# Substitutions in an antibody Fv against a Leptospira MORN repeat protein

The target, a MORN repeat protein from Leptospira or possibly one domain of it: MAYENGDRFDGEFFEDIKHGSGIYHYSNGDVFEGEYQFGYKEGPGVYRYANGDQYIGSYSKGKRQGLGKYIYFDGLILDGYWENNHLQGNAKIVNAKGSLVLEGTWKDSRWIGIAPTSSSTNTVEIPNP

The starting Fv: VH: EVQLQESGPSLVKPSQTLSLTCSVTGDSSNEPFWSWIRKFPGNKLEYMGYIKTSGSTLYHPSLKSRISITRDTSKNQYYLQLNSVTTEDTATYYCASTYLDVWGAGTTVTVSS VL: DIVLTQSPATLSVTPGDSVSLSCRASQSVSFVLHWYQQKSHESPRLLIKYATVLESGIPSRFSGSGSGTDFTLSINSVETEDFGMYFCQQSLTPLYTFGGGTKLEIK

This is the structural model for those sequences.
Amino acid sequence: MAYENGDRFDGEFFEDIKHGSGIYHYSNGDVFEGEYQFGYKEGPGVYRYANGDQYIGSYSKGKRQGLGKYIYFDGLILDGYWENNHLQGNAKIVNAKGSLVLEGTWKDSRWIGIAPTSSSTNTVEIPNP
Amino acid sequence: EVQLQESGPSLVKPSQTLSLTCSVTGDSSNEPFWSWIRKFPGNKLEYMGYIKTSGSTLYHPSLKSRISITRDTSKNQYYLQLNSVTTEDTATYYCASTYLDVWGAGTTVTVSS
Amino acid sequence: DIVLTQSPATLSVTPGDSVSLSCRASQSVSFVLHWYQQKSHESPRLLIKYATVLESGIPSRFSGSGSGTDFTLSINSVETEDFGMYFCQQSLTPLYTFGGGTKLEIK
Repeated sequence: MAYENGDRFDGEFFEDIKHGSGIYHYSNGDVFEGEYQFGYKEGPGVYRYANGDQYIGSYSKGKRQGLGKYIYFDGLILDGYWENNHLQGNAKIVNAKGSLVLEGTWKDSRWIGIAPTSSSTNTVEIPNP
Repeated sequence: EVQLQESGPSLVKPSQTLSLTCSVTGDSSNEPFWSWIRKFPGNKLEYMGYIKTSGSTLYHPSLKSRISITRDTSKNQYYLQLNSVTTEDTATYYCASTYLDVWGAGTTVTVSS
Repeated sequence: DIVLTQSPATLSVTPGDSVSLSCRASQSVSFVLHWYQQKSHESPRLLIKYATVLESGIPSRFSGSGSGTDFTLSINSVETEDFGMYFCQQSLTPLYTFGGGTKLEIK
């Protein structure tokens, strides 16, 4: 199905609503491949960004939810927990060679450092979570 | 533990194609991509692009019409081709690993009549 | 393109001095900023990765700080082998970019 905004969906429908497996092509070059229920991303999926990053994990009601991986274009892997599209709690980033790059605590997709948090005043947002 | 070595001509005439080889030895199995970088006279660095193990490439927009990066995985070699060179392409050319933590020794290419 | 602007262009010092080199990005690169040294007739050498992490084998007199758009490479008590070019580089986006460099030279 082709949309007026330049997006395209190739997948299953139930009563003209996205339902089941499908691939959604965004006009900006991003691609989502995964499961839909009643028009929303629901269950396992892979979101591939135009820049070469990707998210592999679960969705609930169209939002990233649960354990997942964010894989950067250069092979860095962030393993973490998403809640309503945002990375939350402890997570780590490991490079493609298996070396630890960063580990710490995130809130709303912003790195807030290693506990104790009362002394950390710098937050560094990691792109796309 | 990975080593890189560039090879190719040191002199190329204007309008010709510059062709260089990056030979990779050692443990290269976990590198997502290999990069080409050049340093101009005057010590300016330019990232030219990369090739992934899948064969996917990224090229600097200013070079996009002239550059090709290819590979031969059986030889663990990566190739840079730059078409229609001018004197402005005179530089030292390097290949490097994904995180730019390992560089080849570099090869200086002069474009001159 | 993310433009990295290094200052000063040249820094003349005496061995033993402590110095700071600046790199400023045209937009946030988070912590994904790296520092390199290049001496004459050598390949670039990674010094600092991800803004603050010292690469293995690099002397502890080198340190990095900053995040977002403003980054600093510091050298505590410059030694004679430290003279040369210093570059910052970002890898936040697939098109990597380098700063214009700072030349560290003997006074």

Antibody residues are marked HC (heavy chain) or LC (light chain) and numbered sequentially along each chain; unmarked residues are the target's. All structures and binding effects were computed, not measured.

The starting site comprised two loops, bearing F73 and D74 and N95 to K97, the hydrophobic strand residues L76, V101 and L102, and the C-terminal tail. The HC lay mainly on the loops, while the LC met F73, the strands and the tail.

## Design 1: HC F33 to R; LC F31 to Y, L92 to F

HC F33 had rested against F73 and D74, LC F31 against L102, V124 and I126, and LC L92 against P127. Versus the starting Fv, this variant was predicted to be a far weaker binder. No reliable pose emerged, so contacts could not explain the loss.

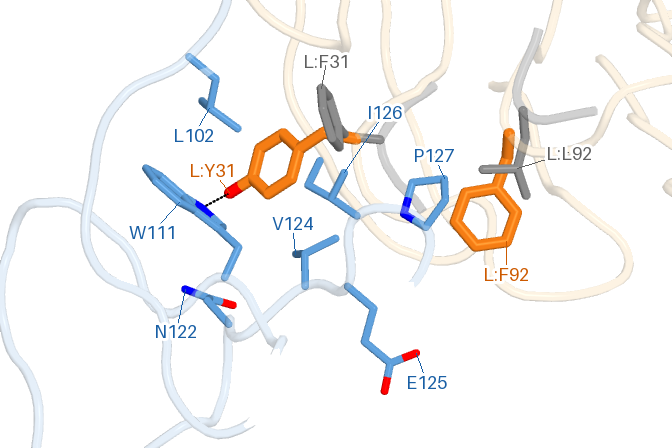
LC F31 to Y and L92 to F near target L102, I126 and P127, with old side chains gray, new ones orange and target residues blue. In every panel, a dashed line is a polar contact in that particular model; some don't hold up in repeat predictions, and the text doesn't count them.

## Design 2: HC N30 to S; LC V32 to L

HC N30 had touched K97, whereas LC V32 had no lasting partner. The substituted form was predicted to grip the target more tightly and became the running best. Serine kept the K97 contact, leucine reached Y72, and LC F31 gained L76. The longer aliphatic chain plausibly filled a gap, though neither substitution was tested alone.

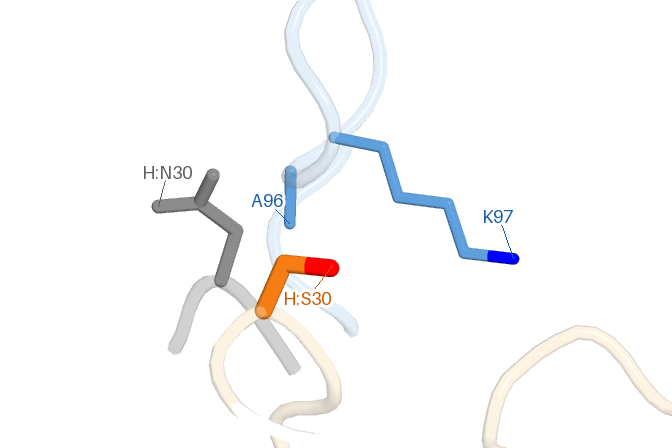
HC N30 to S beside target A96 and K97.

## Design 3: HC L58 to F; LC T52 to V, Y96 to R

Of the old residues, only LC Y96 had a steady partner, F73. When these substitutions were modeled, the complex was stabilized, and all were carried forward. Arginine still lay against F73, valine grazed L102, W111 and I114, and HC F58 stayed clear. HC Y50 gained F73, while LC F31 exchanged L102 and V124 for W106. The benefit may have come from this wider resettling.

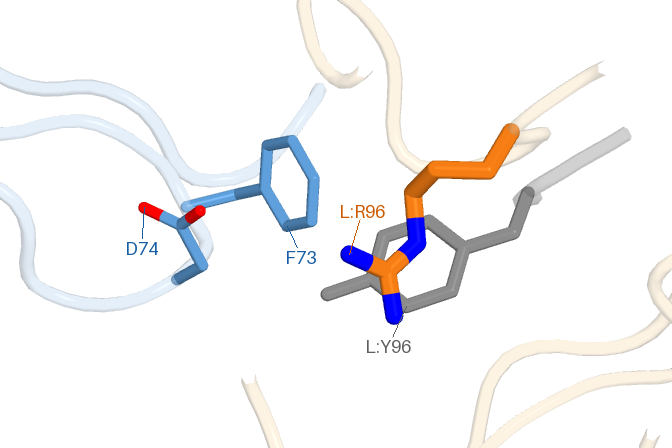
LC Y96 to R beside target F73 and D74.

## Design 4: LC S28 to P, V53 to H, R96 to I

LC S28 had grazed T123, LC V53 had rested on L102, and LC R96 on F73. Incorporating the substitutions was predicted to reduce affinity. Proline brushed E125 and isoleucine retained F73, but histidine left L102 and only skimmed V101. A polar ring probably suited this hydrophobic patch less than valine did.

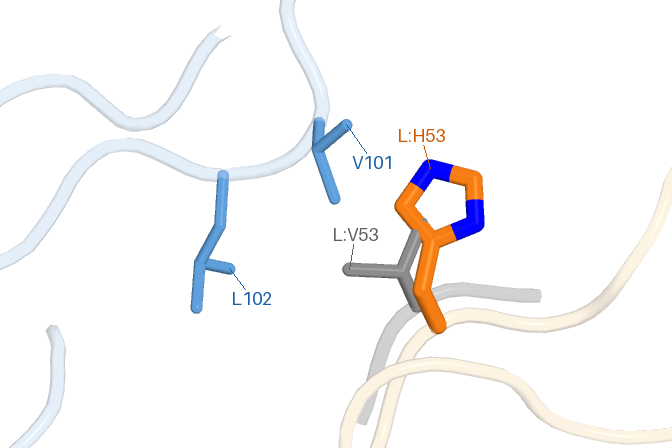
LC V53 to H beside target V101 and L102.

## Design 5: LC S28 to N, R96 to I

LC S28 had lain just within reach of T123, and LC R96 against F73. The binder bearing both substitutions was expected to stick about as well as the running best, which was retained. Neither new residue held a steady contact, suggesting that the old contacts were dispensable.

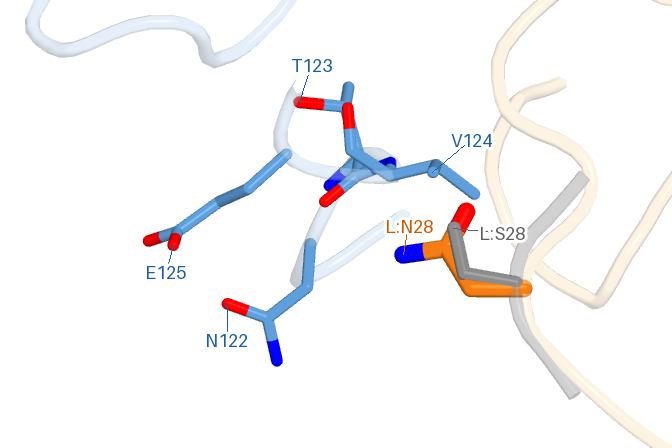
LC S28 to N near target N122 to E125.

## Design 6: LC S28 to G, L32 to Y

LC S28 had brushed T123, and LC L32 had leaned on Y72. In the model, these substitutions left the Fv binding less tightly. Glycine grazed V124, and tyrosine both touched and hydrogen-bonded to Y72. LC F31 moved from L76 to L102, which LC V53 lost. The larger ring may have disturbed its neighbors, or glycine may have loosened the loop.

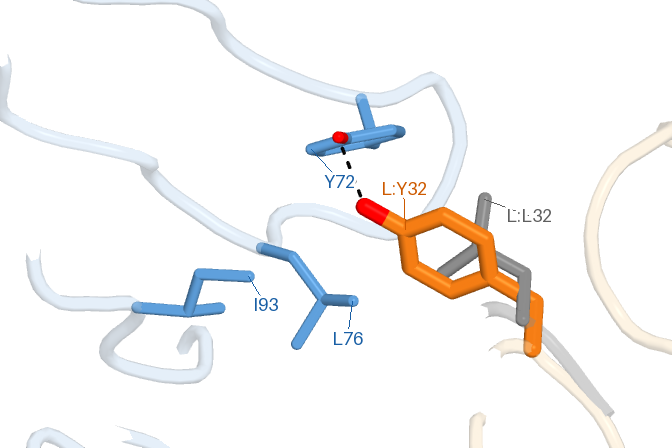
LC L32 to Y beside target Y72, L76 and I93.

## Design 7: LC Y50 to F, S91 to N

LC Y50 had covered L76 and V101, while LC S91 had scarcely reached F73. Versus the running best, this variant was computed to be much the weaker binder. Phenylalanine kept the strand contacts, asparagine hydrogen-bonded to D74, and LC R96 formed a salt bridge with D74, although LC F31 lost L76. These contacts did not readily explain so large a loss.

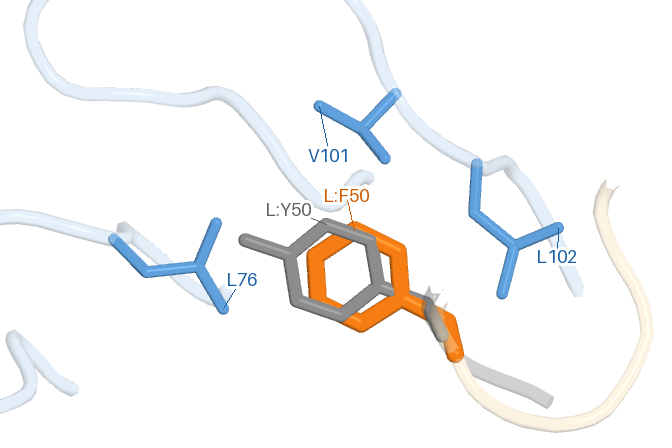
LC Y50 to F beside target L76, V101 and L102.

## Design 8: HC T98 to D, Y99 to H

HC T98 had abutted D74. HC Y99 had hydrogen-bonded to the backbone of D74 and A96 and lain against D74, N95 and K97. The substituted form was predicted to grip far less tightly. Aspartate made no steady contact, histidine engaged only D74, and the salt bridge from HC D101 to K97 disappeared. Likely causes were repulsion between the new carboxylate and D74, and a ring too short to span both loops.

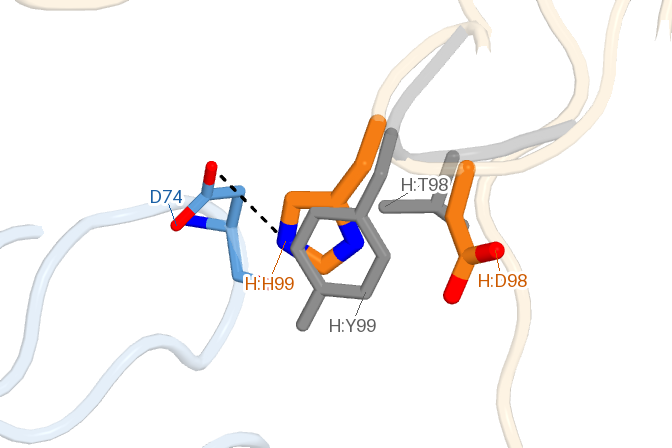
HC T98 to D and Y99 to H near target D74, with the old binder laid onto the new pose.

## Design 9: HC S30 to E; LC S30 to N

HC S30 had touched K97, and LC S30 had no steady partner. When the pair was modeled, the complex was essentially unaffected, and the running best stood. Glutamate touched K97 without forming a salt bridge, and asparagine hydrogen-bonded to the backbone of S109 and W111. Such bonds may merely have replaced bonds to water.

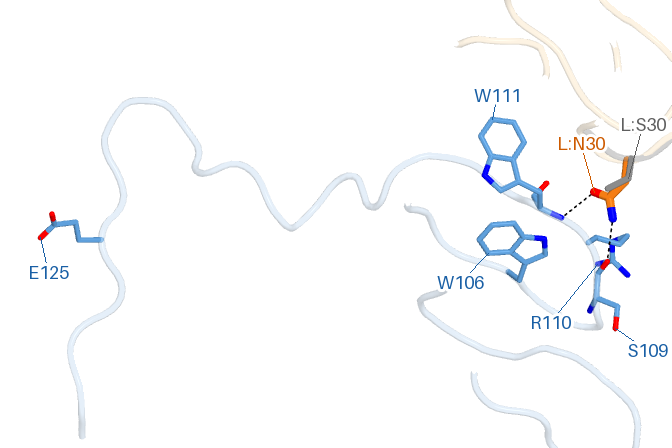
LC S30 to N near target S109, R110 and W111.

## Design 10: LC L32 to F, Y50 to L

LC L32 had met Y72, and LC Y50 had spanned L76 and V101. Incorporating these substitutions lowered the predicted affinity. Phenylalanine touched Y72 and L76, the new leucine kept only V101, and LC F31 again traded L76 for L102. That repeated shift suggested crowding by an aromatic ring at LC position 32, though reduced coverage at position 50 could also have mattered.

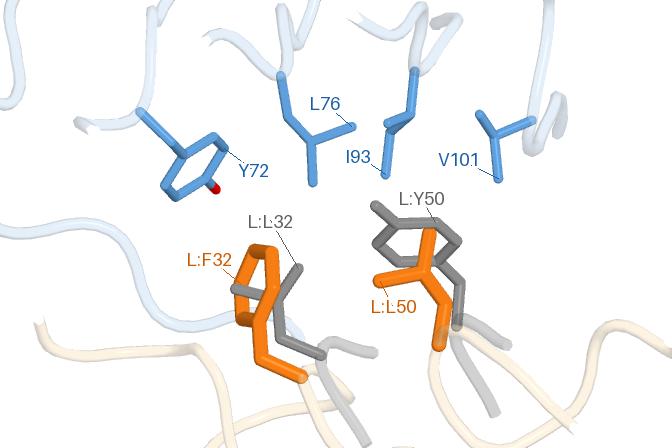
LC L32 to F and Y50 to L among target Y72, L76, I93 and V101.

## Design 11: LC S30 to K, S91 to M, R96 to K

LC S30 had been free, LC S91 had grazed F73, and LC R96 had rested on it. This binder was predicted to stick far worse than the running best. The pose shifted: LC K30 reached P129, LC M91 and LC K96 made only glancing contacts around F73, and LC P94 lost N51. Methionine may have needed more room than serine had occupied.

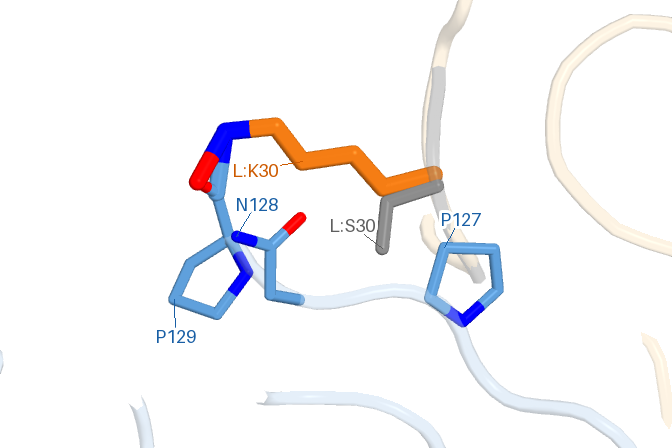
LC S30 to K near target P127 to P129, with the old binder laid onto the new pose.

## Design 12: HC F33 to L; LC F31 to I

HC F33 had touched F73 and D74, while LC F31 had lain among L76, I93, W106 and W111. By prediction, the pair left the Fv binding more tightly, making it the running best. Leucine kept D74, isoleucine kept I93 and W111, and HC K52 gained a hydrogen bond to the F73 backbone. The smaller side chains perhaps allowed closer seating despite having fewer partners.

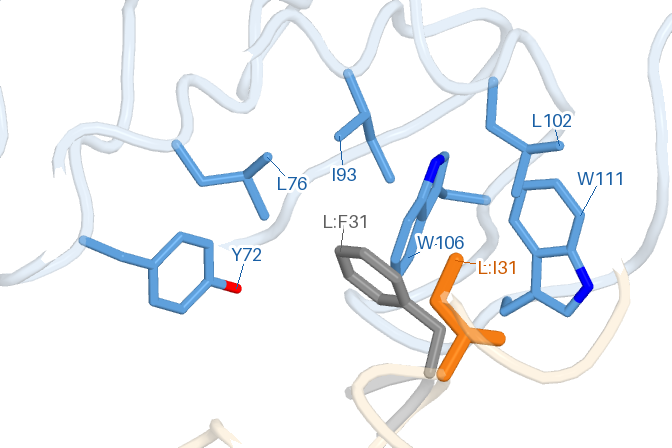
LC F31 to I among target L76, I93, W106 and W111.

## Design 13: HC S30 to T, Y99 to W; LC S91 to F

HC S30 had touched K97, HC Y99 had bridged the backbones of D74 and A96, and LC S91 had skimmed F73. Against the running best, this variant was expected to be a far weaker binder. Threonine kept K97, and phenylalanine grazed F73, D74 and L76. Tryptophan hydrogen-bonded to D74 but lacked the backbone bonds, and HC D101 lost its salt bridge to K97. Added bulk probably spoiled the fit around D74.

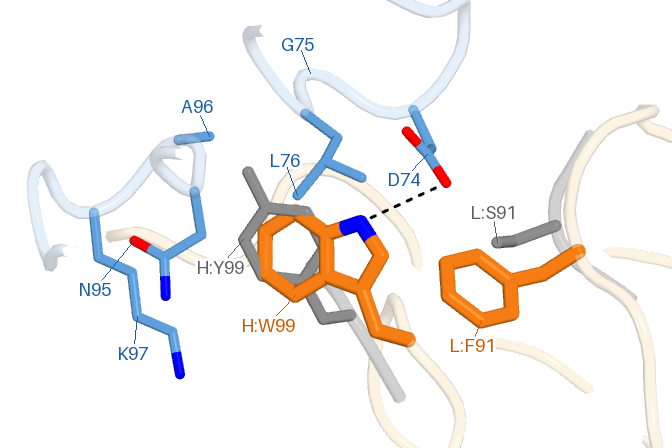
HC Y99 to W and LC S91 to F near target D74, L76, N95 and A96.

## Design 14: HC L33 to F, K52 to R

HC L33 had abutted D74, and HC K52 had bonded to the F73 backbone. This form was predicted to grip about as tightly and was not adopted. Phenylalanine regained F73, and arginine preserved the backbone bond, so either basic residue apparently served as a donor.

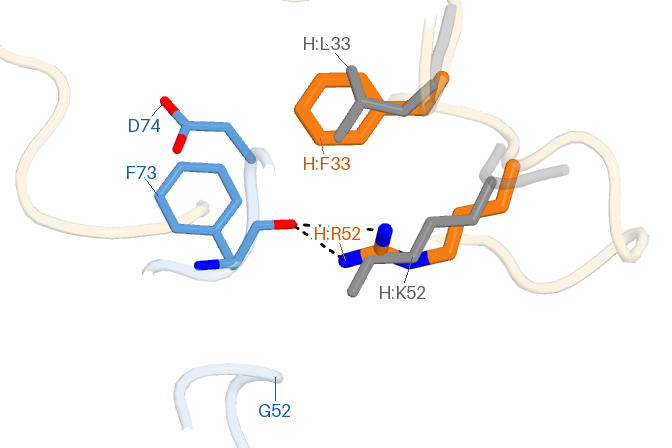
HC L33 to F and K52 to R near target G52, F73 and D74.

## Design 15: HC L33 to F; LC V52 to T, R96 to Y

The outgoing residues had touched D74, L102 and F73, respectively. When these reversions were modeled, stability hardly changed, and the running best remained. Both aromatic rings met F73, threonine only brushed L102, and HC K52 lost its backbone bond. Gains and losses may have canceled.

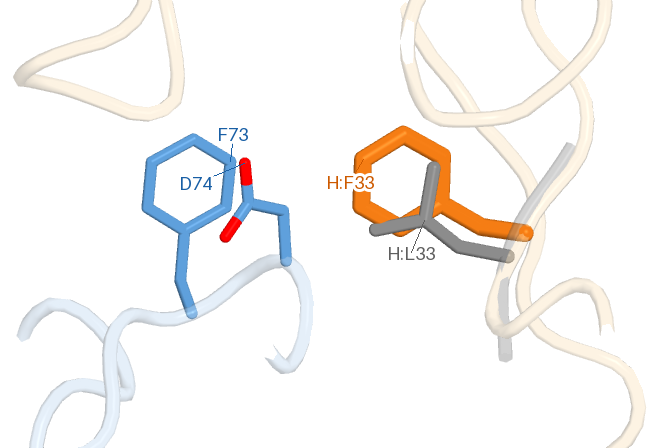
HC L33 to F beside target F73 and D74.

## Design 16: LC T93 to I, R96 to P

LC T93 had grazed F73, and LC R96 had lain against it. Incorporating the pair was expected to reduce affinity. Both contacts persisted and HC L33 gained F73, so the contacts offered no explanation. R to P at position 96 might have strained the LC loop.

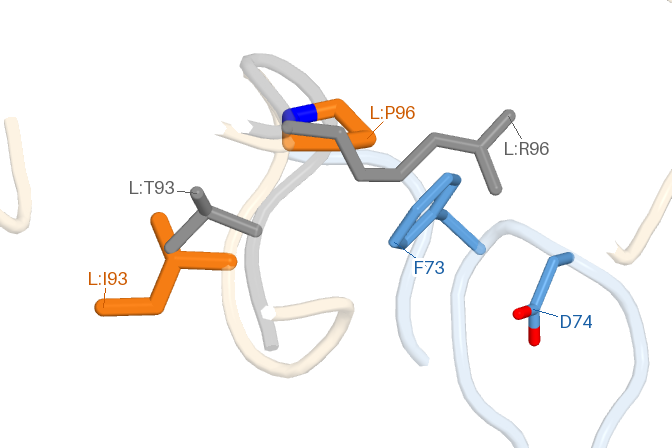
LC T93 to I and R96 to P beside target F73 and D74.

## Design 17: HC T98 to K; LC I31 to Q

HC T98 had rested on D74, and LC I31 on I93 and W111. The binder bearing these substitutions was predicted to stick far worse than the running best. Lysine only skimmed D74, A96 and K97, and glutamine lost I93. Although LC R96 paired with D74, HC E31 lost its salt bridge to K97, HC P32 left A96, and HC Y99 lost its bond to the D74 backbone. Lysine was probably too long for this space, and glutamine too polar for I93.

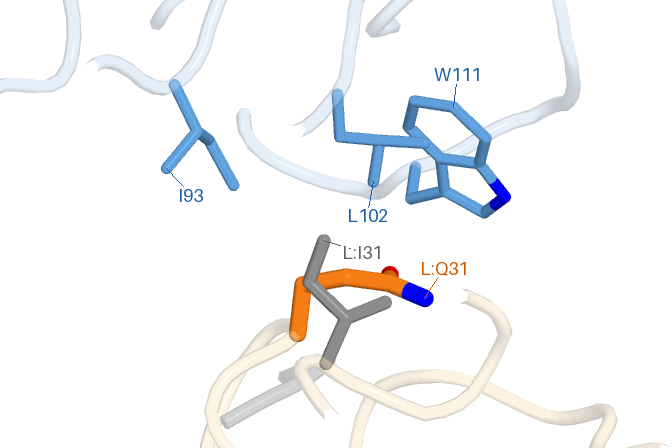
LC I31 to Q among target I93, L102 and W111.

## The resulting Fv

Design 12 was the best overall and was predicted to bind far better than the start, with a confidently modeled interface. Its HC carried N to S at position 30, F to L at 33 and L to F at 58. Its LC carried F to I at position 31, V to L at 32, T to V at 52 and Y to R at 96.

Its sequence: VH: EVQLQESGPSLVKPSQTLSLTCSVTGDSSSEPLWSWIRKFPGNKLEYMGYIKTSGSTFYHPSLKSRISITRDTSKNQYYLQLNSVTTEDTATYYCASTYLDVWGAGTTVTVSS VL: DIVLTQSPATLSVTPGDSVSLSCRASQSVSILLHWYQQKSHESPRLLIKYAVVLESGIPSRFSGSGSGTDFTLSINSVETEDFGMYFCQQSLTPLRTFGGGTKLEIK

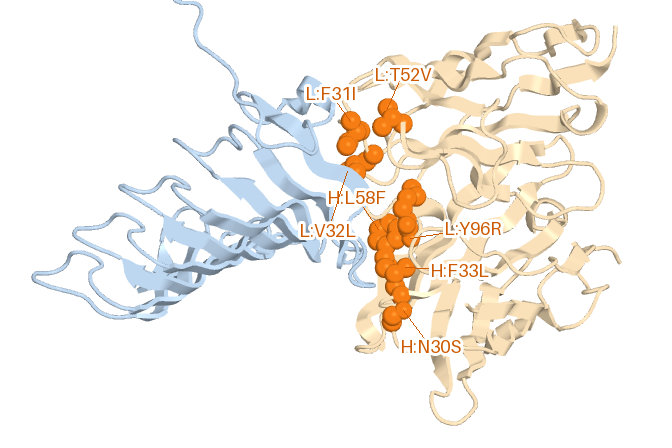
The whole final complex, with the target pale blue, the binder pale orange and side chains that differ from the start as orange spheres.

## What the target wanted

Because substitutions always came in groups, preferences at single positions remained inferences. At the loops, the predictions favored a precise polar fit: tyrosine at HC 99 bridging the D74 and A96 backbones, a small neutral residue at HC 98, and acids at HC 31 and 101 paired with K97. The surroundings of F73 were more permissive, accepting leucine or phenylalanine at HC 33, lysine or arginine at HC 52, and arginine, tyrosine or isoleucine at LC 96.

On the strands, they favored aliphatic side chains of moderate size: isoleucine at LC 31 against I93 and W111, leucine at LC 32 against Y72, and valine at LC 53 against L102, alongside tyrosine at LC 50 over L76 and V101.

They disfavored designs that replaced HC Y99, put charge at HC 33 or 98, enlarged LC S91, or placed aromatic rings at LC 32, polar groups at LC 31 or 53, or proline at LC 96. Extra hydrogen bonds and salt bridges brought no predicted gain where the existing fit was disturbed.